Designing an antibody Fv against a carrier domain-containing protein

The site on this carrier domain-containing protein mixes greasy side chains with acids, hydroxyls and an arginine, spread over helices and loops. A binder has to cover the nonpolar surface without stripping water from polar groups and leaving them unpartnered.

The target, possibly one domain of the full protein: MSTQTVTDTEAEVIAWLKENRDAQVEGIKEKNLIEERILDSMQFLDFIMFLGELVGRDVSTAITVDDLRTVDAIVNFVQVQR

The starting Fv: VH: QVQLQESGPGLVKPSETLSLTCTVSGFKIFYNFWHWVRQAPGKGLEWLGVIDFNGDTYYNTPFTSRLTISVDTSKNQFSLKLSSVTAADTAVYYCARQEPFGLLHWGQGTLVTVSS VL: EIVLTQSPDFQSVTPKEKVTITCRASQSVGSKLHWYQQKPDQSPKLLIKHASTLESGIPSRFSGSGSGTDFTLTINSLEAEDAATYYCQQSTSYPFTFGQGTKLEIK

Modelled complex:
């Protein structure tokens, strides 16, 4: 995977969080998205669907809470699943 | 492959607490949404409630004072307790997993009869 | 609470015919409306998710349409094994709710 592909995935994840969770972009990469409730119960499943679109298949059985705690973990999950 | 299986007593006396457990295999329980649904004989499906990965619970309005849904991550199980049961609580009880929009994985269901 | 009202409650149908079942929501559910099939003594089975997406393994004669408040499940050429009760369910807001069900019997 190229560095450009990782950067594009990161930008898409951050954009989703801003648009759908009204997340503050500043400092977002240092935040725990679960503990700070940036990913809450109703939008968590929408987010899993979004990640499936990035991967190109349904990822709901492969993903874990640890994969979702930070932006970097999410990006790594997407790259590994592609 | 994800599998869910309900277990618990099939007969409960009126005024007592109905207690059921759903055992989940093929999947770790603590990151998803786990539902209980019931169906009285000859009737439709009735959503009871859900527990999410944060441990937050949401219950159907008639059950808010009587229903407790909980999780035991060490056993990969989630549970239902329904207090003060009456004959109206006689039903088949299903556990289910949400994925991501519908309830895709269901247990086989277990009949619980409330009778003296 | 979002009330889902299905129509009809019951229908006796001839094989090979087209069947249409509707589900009306008391307020918008967007596309977070799902359809289930339940045969006697079995668990419900997810047919259609997110209004129109066919679940893996479901025959193509089943389809779903609609958004907002009005939704339709269609069986384009009914087969004998389609005799069942069908439910719609919304996942837009808690509490999640089911429609009252539509029972199909084979004539």
């Amino acid at each position: 995977m190229s560095t450009q592909t990782v950067t594009d995935t990161e930008a898409e994840v951050i954009a989703w969080l801003k648009e759908n969770r009204d997340a503050q972009v500043e400092g977002i990469k240092e935040k725990n998205l679960i503990e700070e409730r940036i990913l809450d119960s109703m939008q968590f499943l929408d987010f899993i669907m979004f990640l499936g679109e990035l991967v190109g298949r349904d990822v709901s059985t492969a993903i874990t809470v640890d994969d979702l705690r930070t932006v970097d973990a999410i990006v790594n999950f997407v790259q590994v699943q592609r | 492959q994800v599998q869910l299986q309900e277990s618990g007593p099939g007969l409960v006396k009126p005024s007592e607490t109905l207690s059921l457990t759903c055992t989940v295999s093929g999947f770790k329980i603590f990151y998803n949404f786990w539902h209980w649904v019931r169906q009285a004989p000859g009737k439709g499906l009735e959503w009871l409630g859900v527990i999410d990965f944060n441990g937050d619970t949401y219950y159907n309005t008639p059950f808010t004072s009587r229903l407790t849904i909980s999780v035991d991550t060490s056993k990969n199980q989630f549970s239902l307790k329904l207090s003060s049961v009456t004959a109206a609580d006689t039903a088949v009880y299903y556990c289910a997993r949400q994925e991501p929009f519908g309830l895709l994985h269901w247990g086989q269901g277990t009949l619980v009869t409330v009778s003296s | 609470e979002i009330v889902l009202t299905q129509s009809p409650d019951f229908q006796s149908v001839t094989p090979k015919e087209k069947v249409t079942i509707t589900c009306r929501a008391s307020q918008s559910v967007g596309s977070k409306l799902h359809w289930y099939q339940q045969k006697p003594d079995q668990s419900p089975k997810l047919l259609i998710k997110h209004a129109s997406t066919l679940e893996s393994g479901i025959p193509s004669r089943f389809s779903g349409s609609g958004s907002g408040t009005d939704f339709t499940l269609t069986i384009n050429s009914l087969e004998a094994e389609d005799a069942a009760t069908y439910y719609c369910q919304q996942s837009t807001s808690y509490p999640f709710t089911f429609g009252q069900g539509t029972k199909l019997e084979i004539k």

All structures and binding effects here are model predictions, and experiments might show something different. Binder residues carry H: or L: for the heavy or light chain, numbered sequentially along each, while target residues have no prefix. Each step mutates the current lead, the best design so far.

For the H:F30→L variant, predicted affinity stays about level with the starting design. Neither version of this CDR-H1 position gives a reliable pose, so there are no contacts to interpret, and the mutation is not kept.

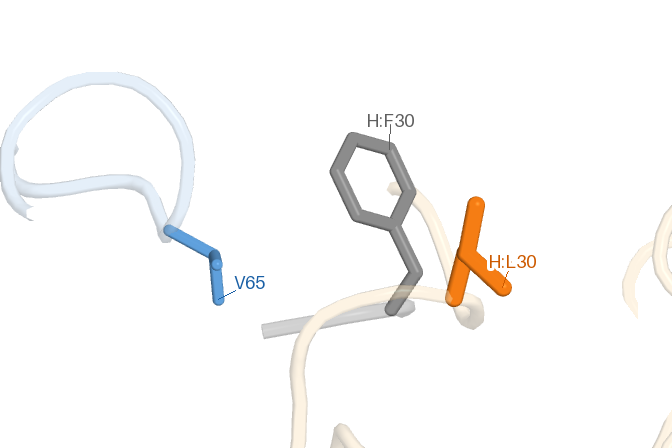
H:F30→L near target V65, with the old side chain gray, the new one orange and the target's residues blue. The close-ups each come from a single predicted structure, whose polar contacts are dashed; the text follows the consensus of the predictions, so the two can differ.

The complex bearing H:Y31→V + H:N54→D is likely looser than with the current lead. CDR-H1 loses a ring and CDR-H2 gains a charge, but the placement remains too uncertain to explain the result. Both mutations are dropped.

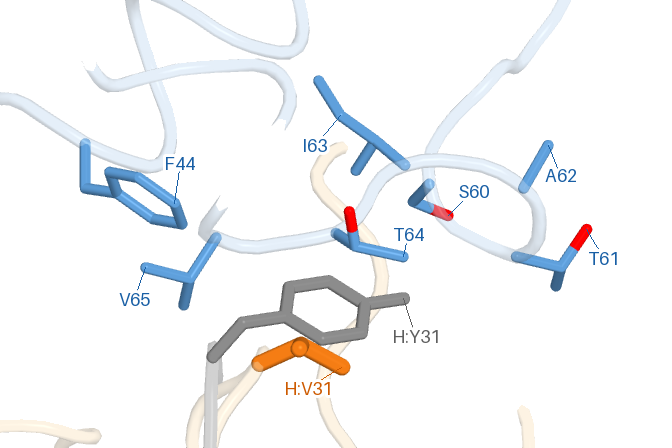
H:Y31→V with target F44 and the stretch from S60 to V65.

For H:N54→F, the model gives improved binding. A credible pose now appears, with the phenylalanine against I34 and R37. A ring can cover both an isoleucine and the aliphatic stem of an arginine, which probably gives CDR-H2 a foothold that the small amide cannot. This becomes the current lead.

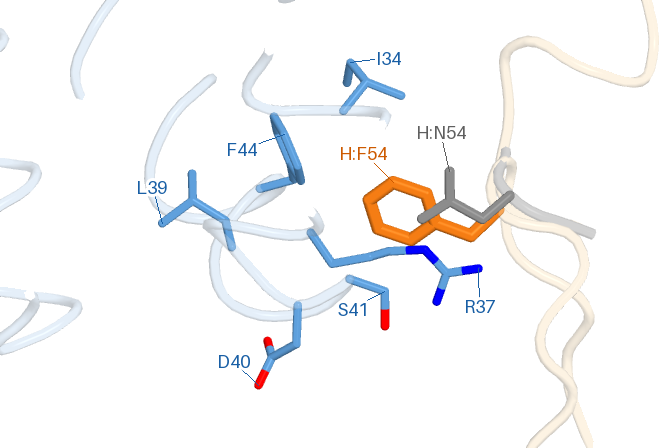
H:N54→F with target I34, R37, D40, S41 and F44.

From what the model says, H:Y31→F + H:F101→Y likely enhances binding. H:Y31 meets only V65, whereas H:F31 settles among I48, I63, T64, V65 and L68, a largely nonpolar patch where a hydroxyl would presumably be costly to bury. In CDR-H3, H:F101 rests against D46 and M49; H:Y101 keeps M49, adds L45 and hydrogen-bonds to D46. CDR-H2 also gains contact with D40 and S41, while H:E99 loses its hydrogen bond to S60. Both mutations go forward, their shares unresolved.

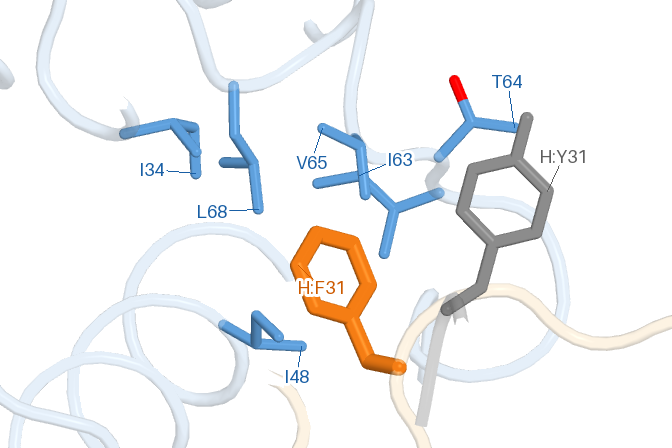
H:Y31→F with target I48, I63, T64, V65 and L68.

With H:F31→V + H:F54→M + H:P100→V + L:K49→G, predicted binding roughly holds. H:V31 retains only I48 and T64, while H:M54 keeps the ring's partners (R37, D40, S41 and F44) and adds I34. H:100 meets M49 either way, and framework position L:49 has no stable contact. H:Y101 loses L45 and its hydrogen bond, but H:F53 gains V65 and L:H50 gains M49. Gains and losses may cancel, and the current lead stays.

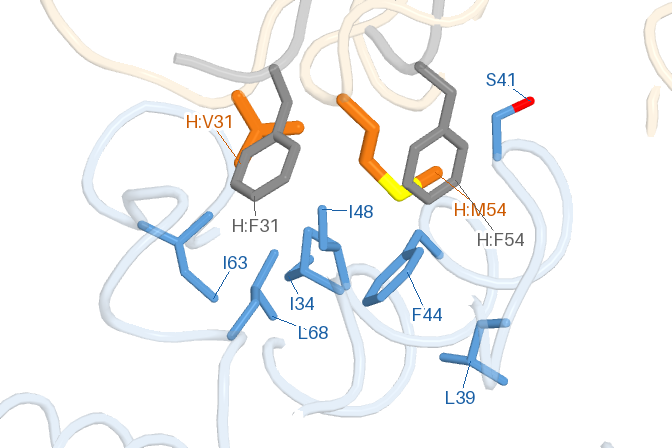
H:F54→M and H:F31→V with target I34, S41, F44, I48 and I63.

For the H:I29→S + H:P100→V variant, computed affinity rises, and both mutations are kept. The contacts do not readily say why. H:29 in CDR-H1 holds no steady contact before or after, and in CDR-H3 the proline's packing against M49 gives way to a valine that only grazes L45, M49 and S60. H:F30 gains V65 while H:Y101 loses L45, so a shift in the loops may be involved.

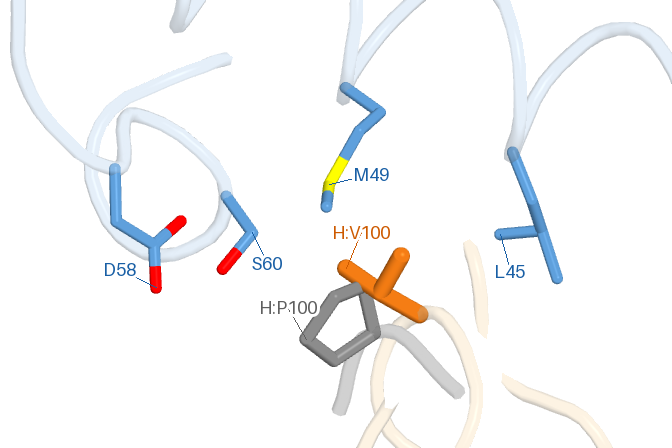
H:P100→V with target L45, M49, D58 and S60.

The complex bearing H:F53→Y + H:F54→L + L:S91→G + L:Y94→F is predicted to be looser, and the set is discarded. H:Y53 keeps S41 but loses F44. H:L54 touches only R37, giving up D40, S41, F44 and a backbone hydrogen bond to R37, and H:F30 moves from V65 to T64. In CDR-L3, L:91 still skims M42 and L:94 still lies against it. Thinner CDR-H2 packing is the plausible cause, though no mutation is isolated.

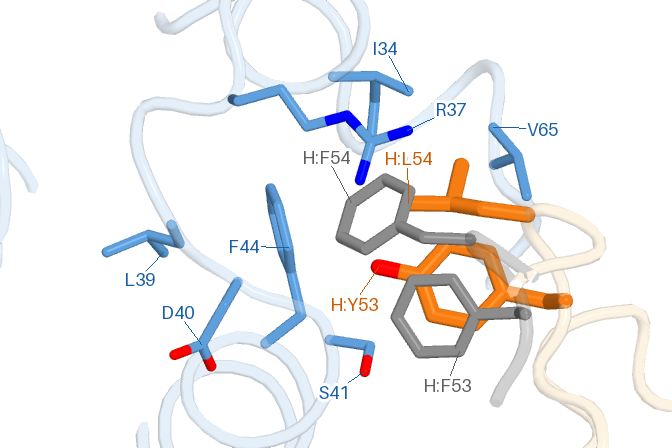
H:F54→L and H:F53→Y with target R37, D40, S41 and F44.

For H:F54→L + H:Y101→T, the model returns impaired binding. This time leucine keeps most of the ring's contacts, including the backbone hydrogen bond, and trades D40 for I34. Threonine loses the bond to D46 and scarcely reaches M49, suggesting that a hydroxyl at H:101 needs a long side chain to deliver it. Neither mutation is kept.

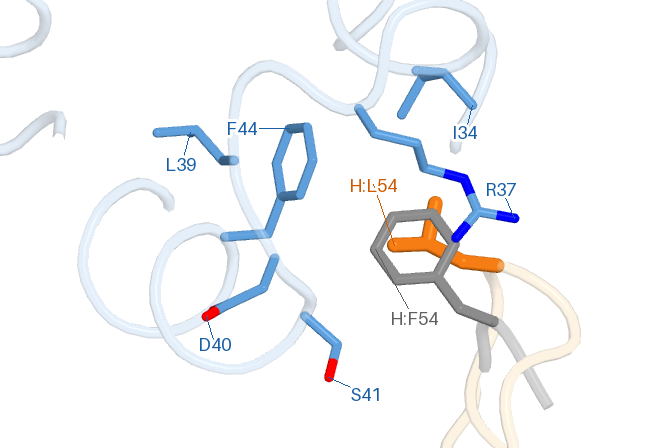
H:F54→L with target I34, R37, D40, S41 and F44.

According to the model, H:E99→I + H:V100→A + L:K32→Y + L:T92→I likely strengthens binding. Glancing CDR-H3 contacts become firmer ones, H:I99 on S60 and H:A100 on M49, and H:Y101 recovers L45. In CDR-L1, the lysine's salt bridge to D46 is replaced by a tyrosine that both hydrogen-bonds to the acid and lies against it. L:92 loses its faint touch on M42. A closer fit along this helix may explain the gain, and all four mutations enter the current lead together.

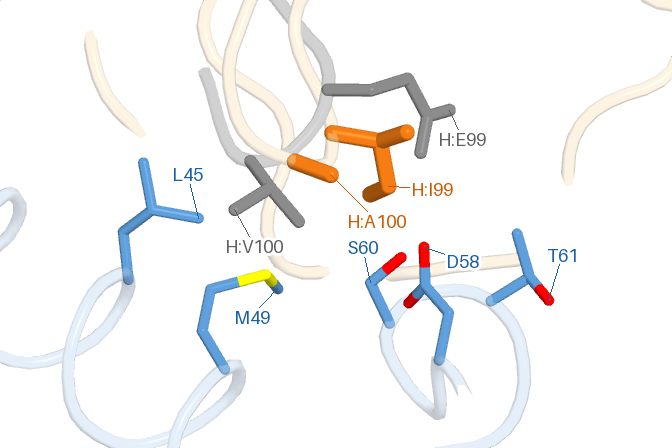
H:V100→A and H:E99→I with target L45, M49, S60 and T61.

With H:D56→W + H:I99→N, predicted binding worsens greatly. In CDR-H2, tryptophan spreads over I34, R37 and D40, but the aspartate's salt bridge to R37 is gone, and H:F54 loses R37 too. H:N99 leaves S60 and only brushes L45. The added bulk apparently cannot repay the lost charge pairing and packing, and the pair is rejected.

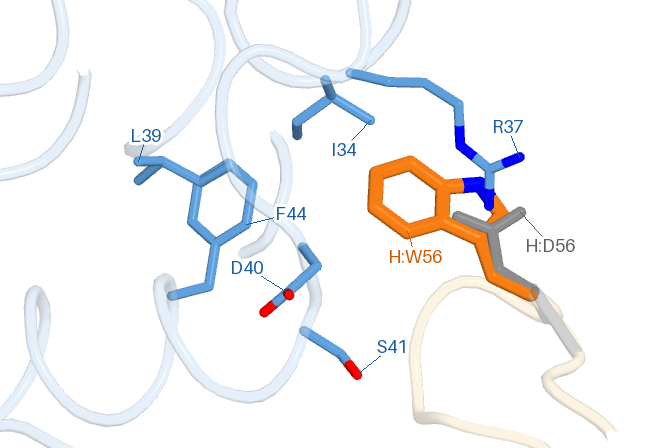
H:D56→W, with the old binder laid onto the new pose, near target I34, R37 and D40.

For the H:F30→I + L:F96→Y variant, expected affinity falls. H:I30 leaves V65 and merely skims T61, I63 and T64, while L:Y96 in CDR-L3 largely lets go of M42. H:F31 exchanges I63 and T64 for F44, H:F54 gains I34, and H:A100 loses M49. Both mutated positions give up nonpolar packing, so either could be responsible, and both phenylalanines stay.

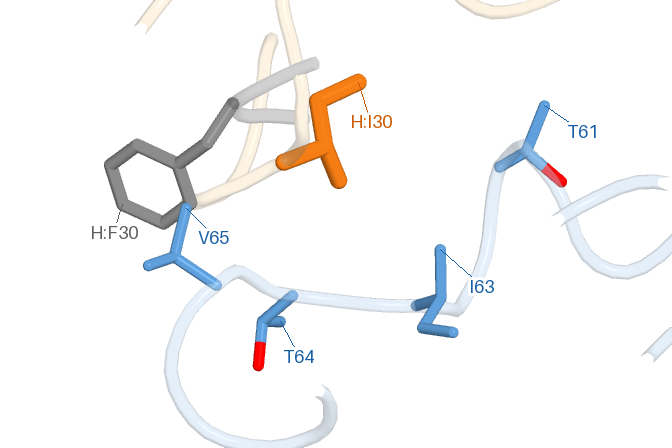
H:F30→I with target T61, I63, T64 and V65.

The modelled complex with H:Y101→L is likely looser than with the current lead. Leucine keeps M49 but loses L45 and cannot hydrogen-bond to D46, and neighbouring H:A100 also comes off M49. This single mutation supports keeping tyrosine, probably because it serves the greasy and acidic parts of the helix at once.

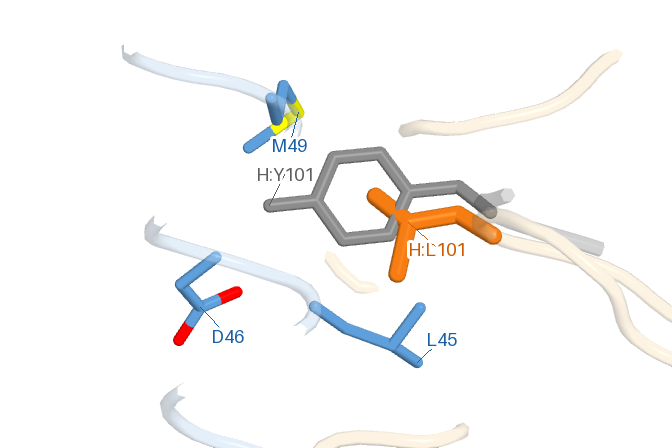
H:Y101→L with target L45, D46 and M49.

For H:F30→L, the model indicates impaired binding. Phenylalanine rests on V65, which leucine hardly reaches, so the ring stays. The same mutation makes little difference in the starting design, presumably because this position matters only once the pose brings it against the target.

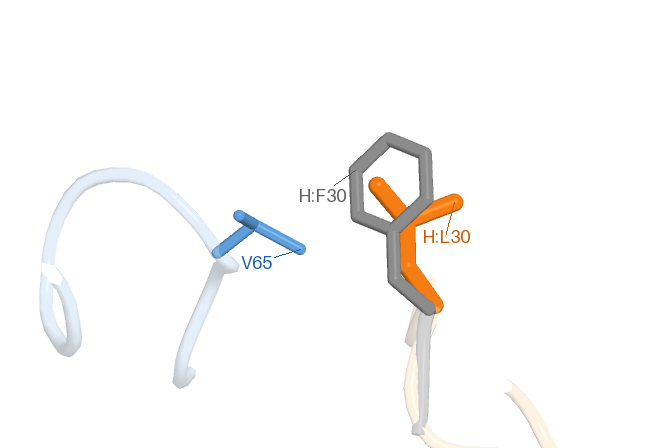
H:F30→L beside target V65.

By the model's account, H:A100→P + L:Y32→K likely diminishes binding. Both mutations restore starting residues: proline touches I48 and S60 as well as M49, and lysine remakes the salt bridge to D46. Yet the light-chain tyrosine's packing and hydrogen bond disappear, and H:Y101 loses L45. Those losses may outweigh the gains, though the contacts do not settle it. The current lead stands.

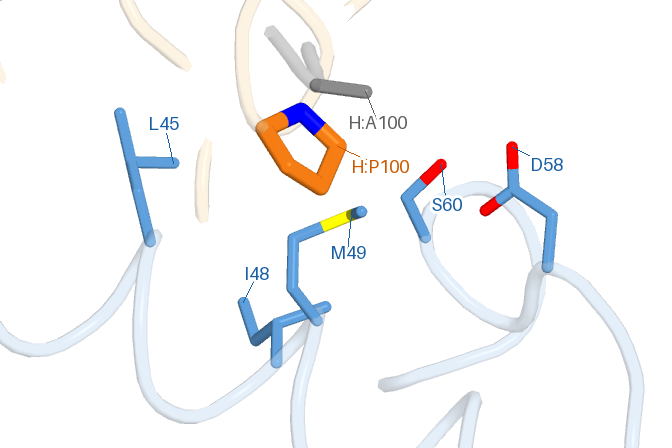
H:A100→P with target L45, I48, M49 and S60.

With H:F54→D + H:Q98→R + H:A100→P + L:F96→L, computed binding worsens sharply, and no dependable pose survives. In the current lead, H:F54 covers R37, D40, S41 and F44, H:Q98 grazes L45, H:A100 meets M49 and L:F96 meets M42. Placing an acid near D40 and F44, or a charge near L45, could be costly, but the four effects cannot be separated. None of these mutations is kept.

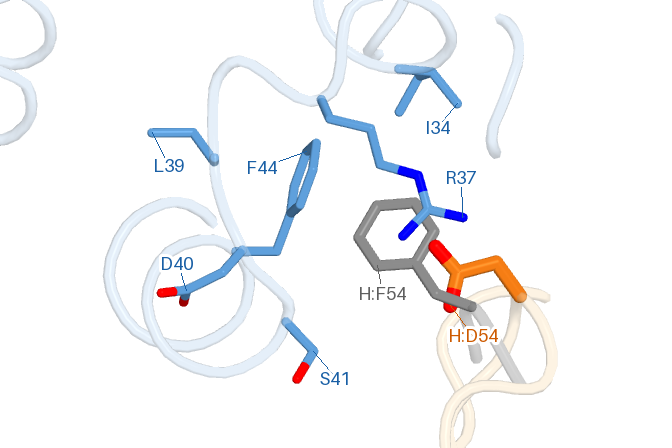
H:F54→D with target R37, D40, S41 and F44.

The best design overall carries H:I29→S + H:Y31→F + H:N54→F + H:E99→I + H:P100→A + H:F101→Y + L:K32→Y + L:T92→I. It is predicted to bind far better than the start, through a confidently modelled interface.

Its sequence: VH: QVQLQESGPGLVKPSETLSLTCTVSGFKSFFNFWHWVRQAPGKGLEWLGVIDFFGDTYYNTPFTSRLTISVDTSKNQFSLKLSSVTAADTAVYYCARQIAYGLLHWGQGTLVTVSS VL: EIVLTQSPDFQSVTPKEKVTITCRASQSVGSYLHWYQQKPDQSPKLLIKHASTLESGIPSRFSGSGSGTDFTLTINSLEAEDAATYYCQQSISYPFTFGQGTKLEIK

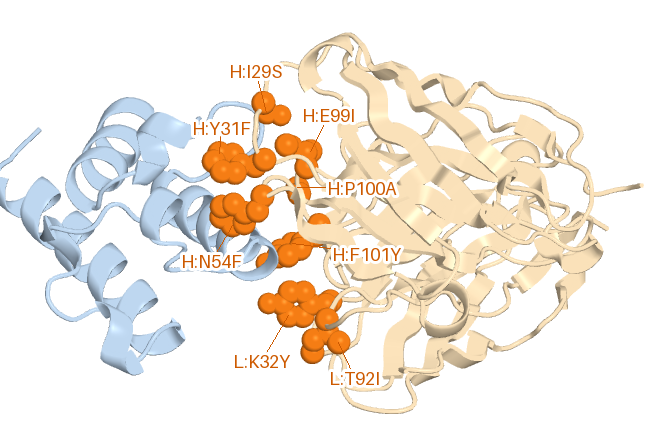
The whole final complex, with the target pale blue, the binder pale orange and side chains that differ from the start as orange spheres.

The predictions favor aromatic cover for this target's nonpolar surface: H:F30 on V65, H:F31 in the patch around I48, I63 and L68, and H:F53 and H:F54 across S41 and F44. H:F33, L:Y94 and L:F96 gather around M42. Polar groups get specific partners, with H:D56 pairing with R37, H:D52 hydrogen-bonding to S41, and H:Y101 and L:Y32 both bonding to D46. Isoleucine at H:99 and alanine at H:100 fit against S60 and M49, though their support comes only from combined mutations.

The clearest single-mutation evidence is for the rings at H:30, H:54 and H:101. The predictions argue against smaller aliphatic residues at H:30 and H:101. At H:54, methionine is tolerated in one combination, whereas every variant with leucine or aspartate fares worse, always alongside other mutations. They also caution against trading the R37 salt bridge for bulk, since touching more of this target does not by itself improve predicted binding.